The surface covered by this nanobody was largely helical, with a patch of small and aliphatic side chains bordered by polar and charged ones. It belonged to a DUF2969 domain-containing protein from Lactobacillaceae, and the sequence used may be a single domain of that protein. Nothing was measured: the structures and outcomes alike came from computational prediction.

Target sequence: MLKITYLDGGIEKTKEYKNGDQFVAIQQLEVPDFEDYVKIVRVTEDNQELSLKDSTMYGLYNYLINK

Starting nanobody: EVQLVESGGGLVQPGGSLTLSCAASGSTSSIYLTAWYRQAPGKKRELVAGISSSGSTFYADSVKGRFTISRDNAKNSVYLQMNSLRAEDTAVYYCAVIGGGPRGPAHWGQGTLVTVSS

Folding the sequences together gives this model.
Amino acid sequence: MLKITYLDGGIEKTKEYKNGDQFVAIQQLEVPDFEDYVKIVRVTEDNQELSLKDSTMYGLYNYLINK
Amino acid sequence: EVQLVESGGGLVQPGGSLTLSCAASGSTSSIYLTAWYRQAPGKKRELVAGISSSGSTFYADSVKGRFTISRDNAKNSVYLQMNSLRAEDTAVYYCAVIGGGPRGPAHWGQGTLVTVSS
Repeated sequence: MLKITYLDGGIEKTKEYKNGDQFVAIQQLEVPDFEDYVKIVRVTEDNQELSLKDSTMYGLYNYLINK
Repeated sequence: EVQLVESGGGLVQPGGSLTLSCAASGSTSSIYLTAWYRQAPGKKRELVAGISSSGSTFYADSVKGRFTISRDNAKNSVYLQMNSLRAEDTAVYYCAVIGGGPRGPAHWGQGTLVTVSS
């Protein structure tokens, strides 16, 4: 379970995925779930918080394909 | 460079089954993820299923329990077993590979048409 808390217009919202692989595959669509610049407040993978160097959807994507 | 060839599409009746294949060639050693997407006429492309290099899988809710993704590393191929097909499964199916490292877009196949109709 990948769970992302992100900012949408200054409001915290949450999105869940089966795993990080699903998120990566969805972000390859012409219309992905998120633009790259969207800010991440926190993200957990199987209830373990990830420490991102770049706290954006782009940063999360790169973290996941390189871990 | 990776090249992908999809095959296995065709015409099938509702409730029927098909197996799609995605054969990869070229620089396949850096593949992180192989996934199937589909695009119905007049609709946007959507994710169907994927399998990572570690063997982890995921499925879209609309196909869970009906579709199974698998991989044969000896053949550099990924398969999508589609069972209990419905009219709404009609689409061009694309496989794509996503490489490791900070990379640009996925590498896409040419697509294979699946038509589910009486």

Residues are numbered sequentially along each chain, not by an antibody scheme. In the starting model, the binder's Leu33, Tyr37, Leu47 and Phe58 gathered around target Ala25, while its Tyr32 and Ser56 hydrogen-bonded to target Asp21. CDR3 reached target Val24, Gln28 and Asn66. Each design added one mutation to the reference, meaning the best design so far, and was compared with it.

## Design 1: Phe58→Leu

The predicted effect of Phe58→Leu on binding was detrimental. In CDR2, the phenyl ring had rested against target Lys18, Asp21, Gln22 and Ala25, whereas leucine reached only Asp21. Binder Ser56 also lost its hydrogen bond to that aspartate. New contacts from binder Tyr32 and Arg103 apparently could not replace the broad, flat ring, and the mutation was dropped.

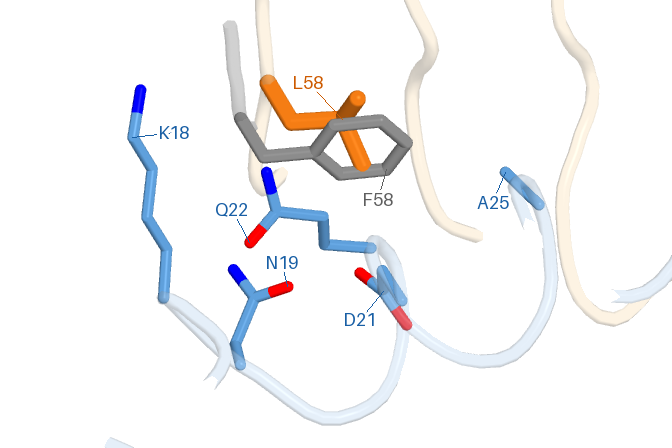
Phe58→Leu, with the old side chain in gray, the new one in orange, and target Lys18, Asp21, Gln22 and Ala25 among the residues in blue. Each close-up shows one of several predicted models, with close polar atoms joined by dashes; the text follows the consensus of the predictions, so the two can differ.

## Design 2: Tyr32→Ile

For the Tyr32→Ile variant, predicted binding persisted about unchanged. This CDR1 tyrosine had hydrogen-bonded to target Asp21 and leaned on Val24 and Ile65. Isoleucine kept only the Ile65 contact, while binder Leu33 picked up target Val24. The hydrogen bond therefore seemed dispensable, but with no gain the reference stayed.

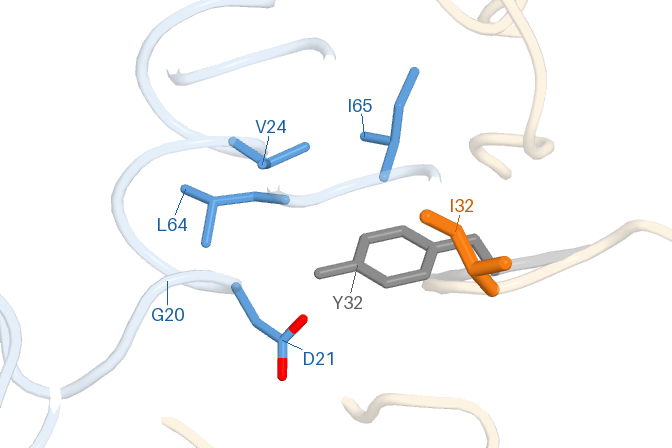
Tyr32→Ile beside target Asp21, Val24, Leu64 and Ile65.

## Design 3: Phe58→Ser

With Phe58→Ser, the computed affinity fell steeply. The binder could no longer be placed reliably, so serine's contacts were unknown. A small polar side chain presumably left exposed much of the target surface from Lys18 to Ala25 that the ring had covered. Phenylalanine was retained.

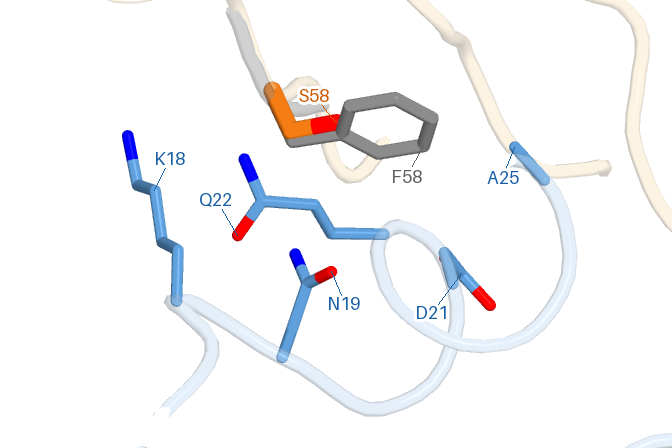
Phe58→Ser with target Lys18, Asp21, Gln22 and Ala25.

## Design 4: Ile98→Leu

Carrying Ile98→Leu, the nanobody was predicted to bind less readily. In CDR3, isoleucine had sat against target Val24 and Gln28, and the leucine variant gave no trustworthy arrangement. These side chains are the same size but branch at different carbons, which suggested that shape mattered beyond hydrophobicity. Isoleucine stayed.

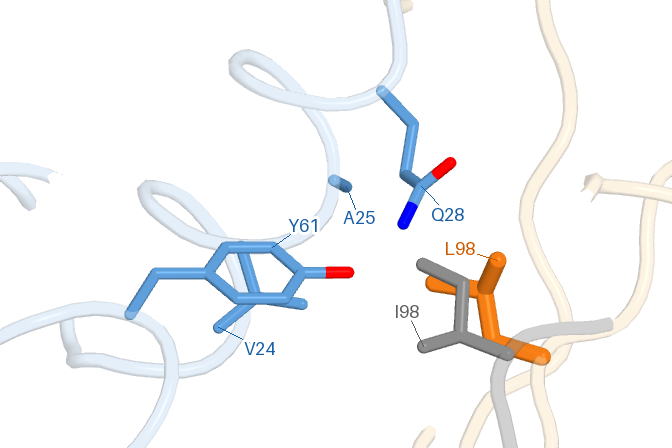
Ile98→Leu near target Val24, Ala25, Gln28 and Tyr61.

## Design 5: Phe58→Tyr

As for Phe58→Tyr, this binder was expected to hold the target more loosely. The ring remained, yet the complex became too uncertain to interpret. The added hydroxyl may have lacked room or a hydrogen-bonding partner where phenylalanine had met the target helix. The reference was kept.

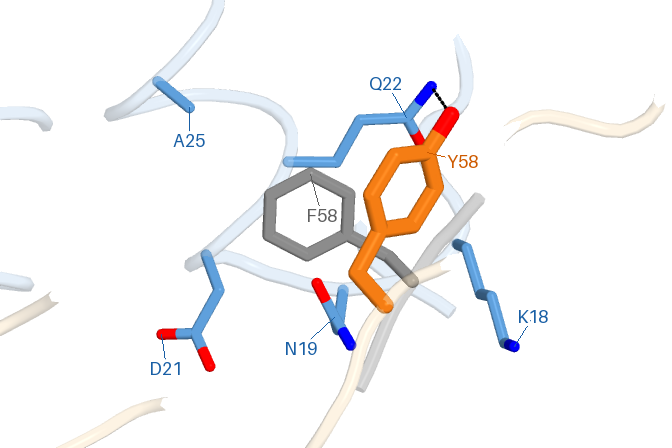
Binder Phe58→Tyr alongside target Lys18, Asn19, Asp21, Gln22 and Ala25.

## Design 6: Leu33→Trp

In the Leu33→Trp variant, modelled recognition of the target was far poorer. This CDR1 leucine had fitted against target Asp21 and Ala25, and no dependable placement emerged with tryptophan. Because other binder side chains already surrounded that alanine, the bulky indole probably had too little space. It was not adopted.

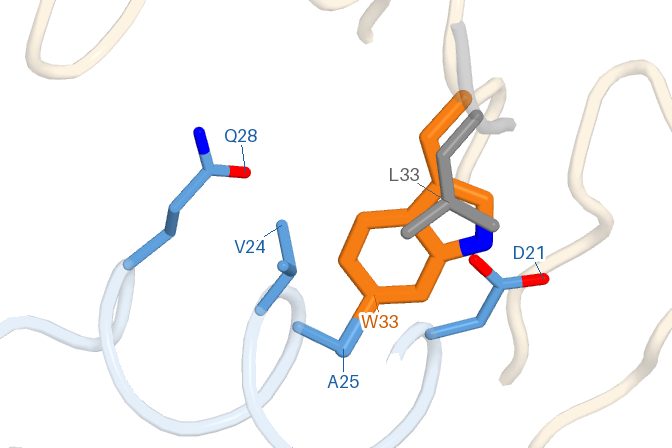
Leu33→Trp with target Asp21, Val24, Ala25 and Gln28.

## Design 7: Tyr59→Gln

The computed effect of Tyr59→Gln on binding was neutral. The CDR2 tyrosine had only grazed target Gln22, and glutamine made no lasting contact, so there was probably little to lose. Elsewhere, binder Tyr32 met target Leu64 and binder Arg103 hydrogen-bonded to the backbone of target Gln27, without a net benefit. The reference stood.

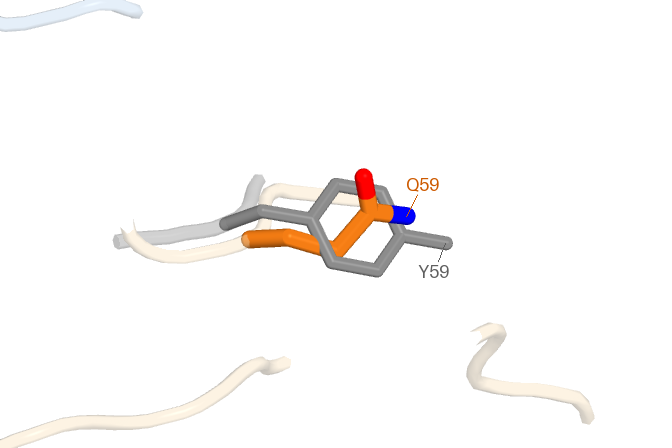
Tyr59→Gln, with no target residue near enough to draw.

## Design 8: Gly101→Thr

For the Gly101→Thr variant, binding was predicted to remain much the same. The backbone of this CDR3 glycine had hydrogen-bonded to target Asn66, whereas threonine merely brushed Ile65 and Asn66. A new hydrogen bond from binder Ser52 to target Asp21 may have offset the loss. Glycine remained in the reference.

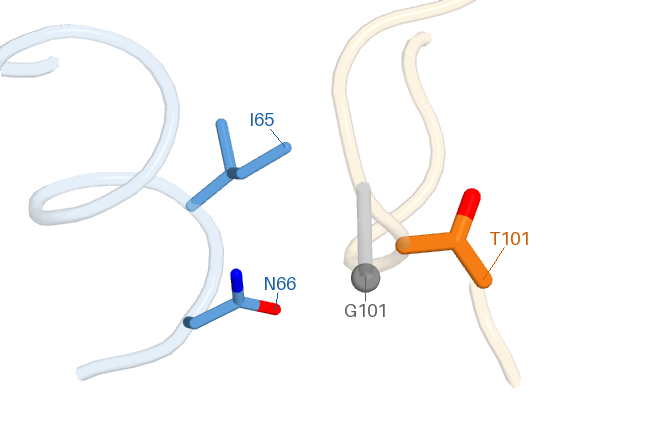
Gly101→Thr next to target Ile65 and Asn66.

## Design 9: Ser52→Lys

With Ser52→Lys, the predicted affinity fell. This CDR2 serine had lain just within reach of target Asp21. Lysine can pair with a carboxylate, but the model settled on no convincing complex. Its long side chain may have been unable to fit so close to the target, and serine was kept.

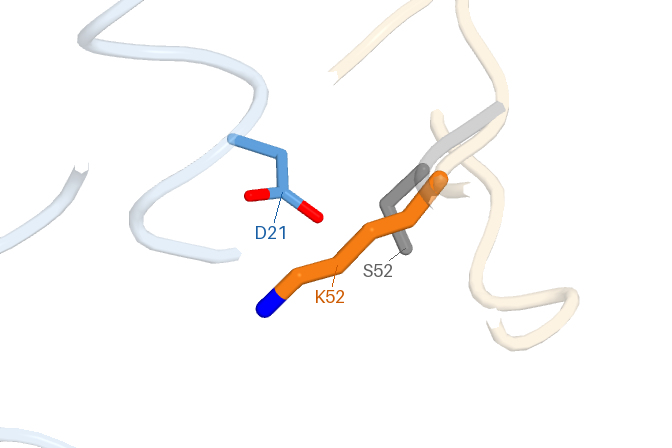
Ser52→Lys beside target Asp21.

## Design 10: Phe58→Val

Once given Phe58→Val, the nanobody was expected to bind less readily. Its position on the target was uncertain, but a short, branched side chain seemed unlikely to span target Lys18, Asp21, Gln22 and Ala25 as the ring had. Together with leucine, serine and tyrosine, valine pointed to a preference for the plain phenyl ring, which stayed.

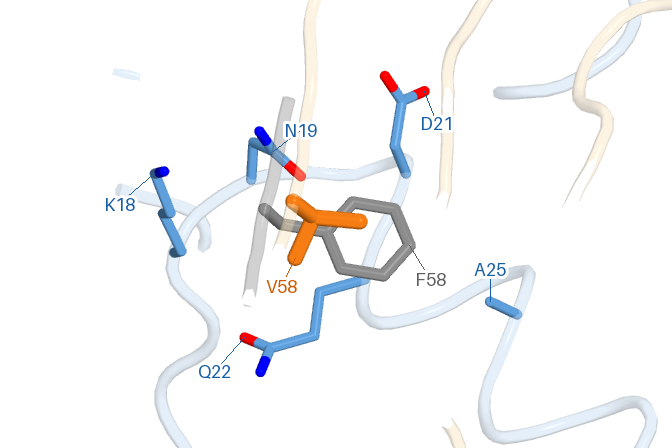
Phe58→Val near target Lys18, Asp21, Gln22 and Ala25.

## Design 11: Ser52→Thr

In the case of Ser52→Thr, modelled binding was looser. Serine's light contact with target Asp21 could not be compared with threonine's, because the variant had no reliable bound structure. Since both lysine and a single added methyl group were unfavorable, the position was probably cramped. The starting design remained the reference.

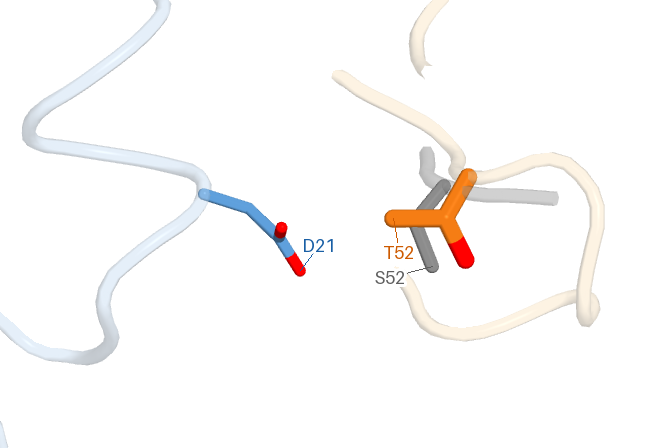
Ser52→Thr with target Asp21.

## Design 12: Gly99→Ser

In the Gly99→Ser variant, predicted recognition was better, and this became the reference. Both residues only skimmed target Ile65 from CDR3. Binder Tyr32 gained packing against target Leu64, but that had also happened in Design 7 without benefit, so the contacts did not fully explain the gain. Serine, being less flexible than glycine, may have steadied the loop.

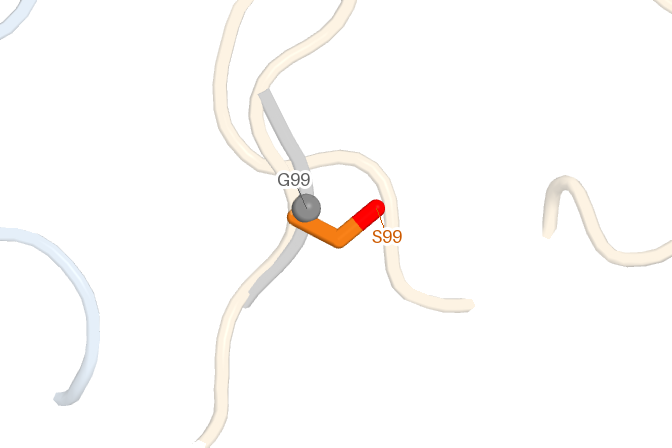
Gly99→Ser, with no target residue close enough to be shown.

## Design 13: Pro102→Asp

The modelled effect of Pro102→Asp on binding was favorable. Proline had made no consistent contact, and aspartate only lightly touched target Tyr58, Asn62 and Ile65. Its CDR3 neighbor Arg103, however, gained packing against target Asp36 and a hydrogen bond from its own backbone to target Asn62. Removing proline's backbone constraint plausibly let the arginine settle. Asp102 joined Ser99 in the reference.

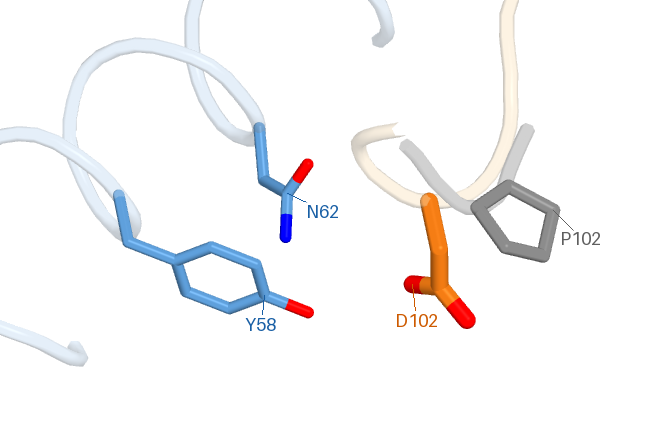
Pro102→Asp near target Tyr58 and Asn62.

## Design 14: Pro105→His

For the Pro105→His variant, predicted binding deteriorated sharply. Either residue made only glancing contact with target Gln28, but binder Arg103 lost its packing against target Asp36 and its hydrogen bonds to Gln27 and Asn62. Unlike the proline at position 102, this one seemed to hold CDR3 in a useful shape, and it was retained.

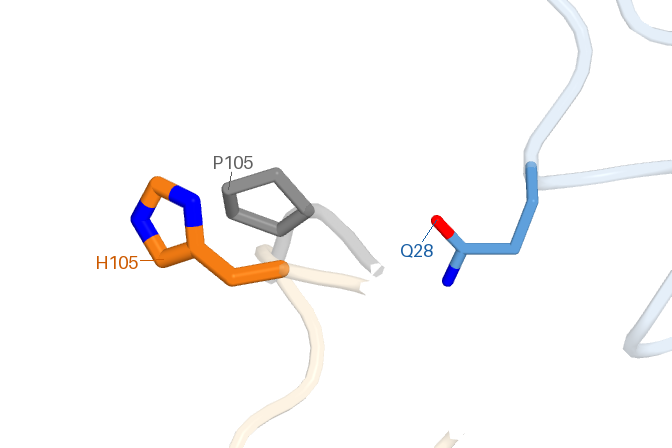
Pro105→His beside target Gln28.

## Design 15: Gly101→Val

With Gly101→Val, the expected affinity dropped. The backbone hydrogen bond to target Asn66 disappeared, valine found no stable contact, and binder Arg103 lost the same interactions as in Design 14. Threonine had given up the Asn66 bond without penalty, although in an earlier reference. The cost here therefore more likely came from disturbing the remodelled loop. Glycine stayed.

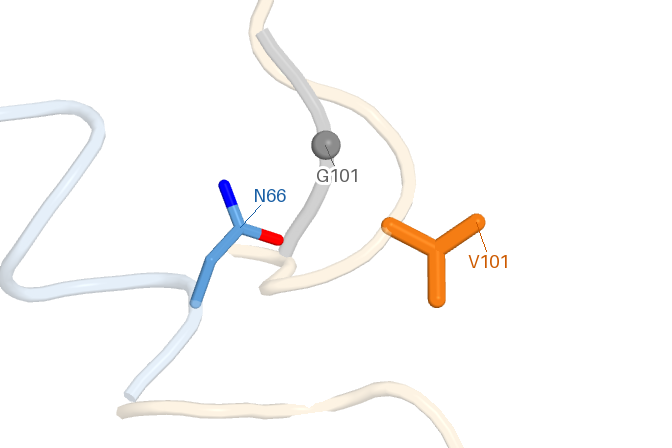
Gly101→Val next to target Asn66.

## Design 16: Tyr32→Trp

Bearing Tyr32→Trp, the nanobody was predicted to bind far less readily. Tryptophan still lay against target Val24, Leu64 and Ile65, but pressed on Asp21 without hydrogen-bonding to it, and binder Arg103 lost its packing against target Asp36. Isoleucine had shed the same hydrogen bond harmlessly, so excess bulk was the likelier cause. Tyrosine was kept.

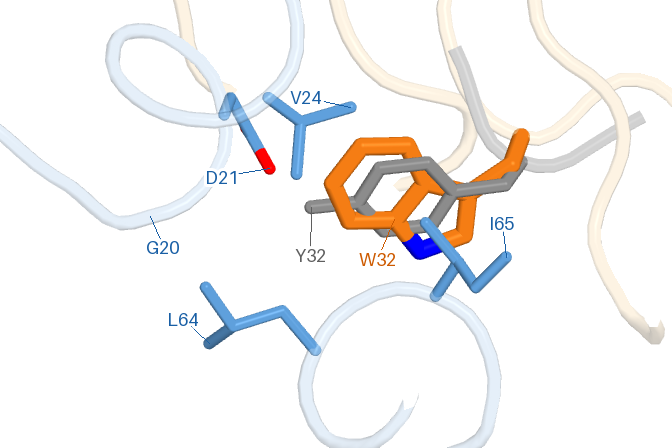
Tyr32→Trp among target Gly20, Asp21, Val24, Leu64 and Ile65.

## Design 17: Tyr59→Arg

As for Tyr59→Arg, the computed binding was looser, and the reference stood. Like glutamine earlier, arginine gave up a marginal contact with target Gln22 and formed no persistent replacement. Glutamine had been neutral, so the contacts did not explain this result.

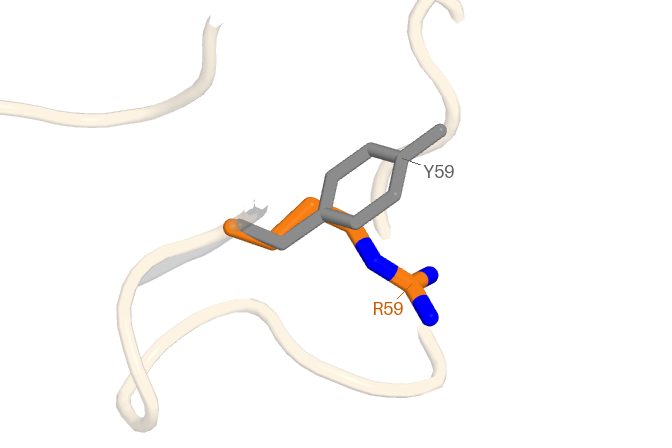
Tyr59→Arg, with the target too distant for any residue to be drawn.

## Design 18: Arg103→Val

In the Arg103→Val variant, recognition was predicted to be poorer. Arginine had formed a salt bridge with target Asp36, lain against Tyr58 and Tyr61, and hydrogen-bonded to the Gln27 backbone, while its own backbone bonded to Asn62. Valine touched only target Ile65, and binder Tyr32 lost target Leu64.

Binder Arg45 gained packing against target Leu29, and binder Gly101 a backbone hydrogen bond with target Ile65, but these apparently fell short. The site seemed to suit arginine's combination of reach and positive charge, and arginine remained.

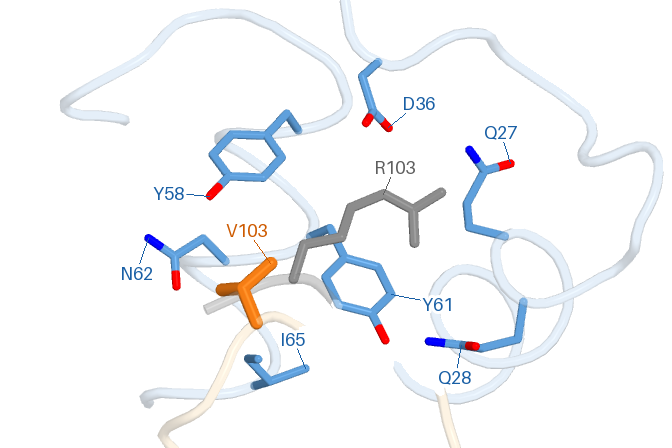
Arg103→Val with target Gln27, Asp36, Tyr58, Tyr61, Asn62 and Ile65.

## Design 19: Gly100→Arg

The effect of Gly100→Arg on predicted binding was favorable. Glycine had scarcely reached target Ile65 and Asn66, whereas arginine hydrogen-bonded to the backbones of Ile65 and Lys67. The C-terminal end of a helix exposes carbonyl oxygens, which probably suited a long, positively charged donor extending from CDR3. The mutation was carried forward.

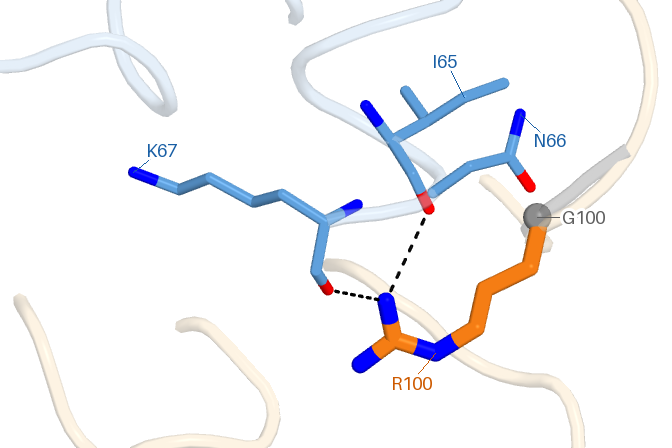
Gly100→Arg near target Ile65, Asn66 and Lys67.

## The resulting nanobody

Design 19 was the best overall, combining Gly99→Ser, Gly100→Arg and Pro102→Asp, all in CDR3. Its predicted binding was far better than that of the starting design, and its interface was modelled with confidence.

Final sequence: EVQLVESGGGLVQPGGSLTLSCAASGSTSSIYLTAWYRQAPGKKRELVAGISSSGSTFYADSVKGRFTISRDNAKNSVYLQMNSLRAEDTAVYYCAVISRGDRGPAHWGQGTLVTVSS

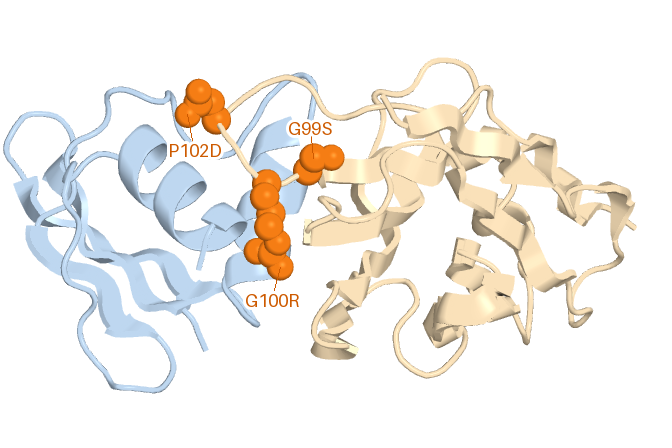
The whole final complex, with the target in pale blue, the binder in pale orange, and the side chains that differ from the start as orange spheres.

## What this target wants from a binder

Around target Asp21, Val24 and Ala25, the predictions favored closely fitted hydrophobic side chains on the binder: a plain phenyl ring at 58, leucine rather than tryptophan at 33, and isoleucine rather than leucine at 98. Position 32 accepted tyrosine or isoleucine, and a small serine at 52 suited target Asp21. Binder Tyr37 and Leu47 also covered this helix but were never varied.

In CDR3, the predictions favored arginine at 103 for target Asp36 and the nearby tyrosines, and arginine at 100 for the backbone at the target's C-terminus. Binder Ser99, Gly101, Asp102 and Pro105 appeared to contribute mainly through the shape of the loop.

The changes to avoid, by these predictions, were tryptophan at 32 or 33, larger residues at 52, replacement of Phe58, arginine at 59, and loop mutations such as Gly101→Val and Pro105→His that loosened the modelled contacts of binder Arg103.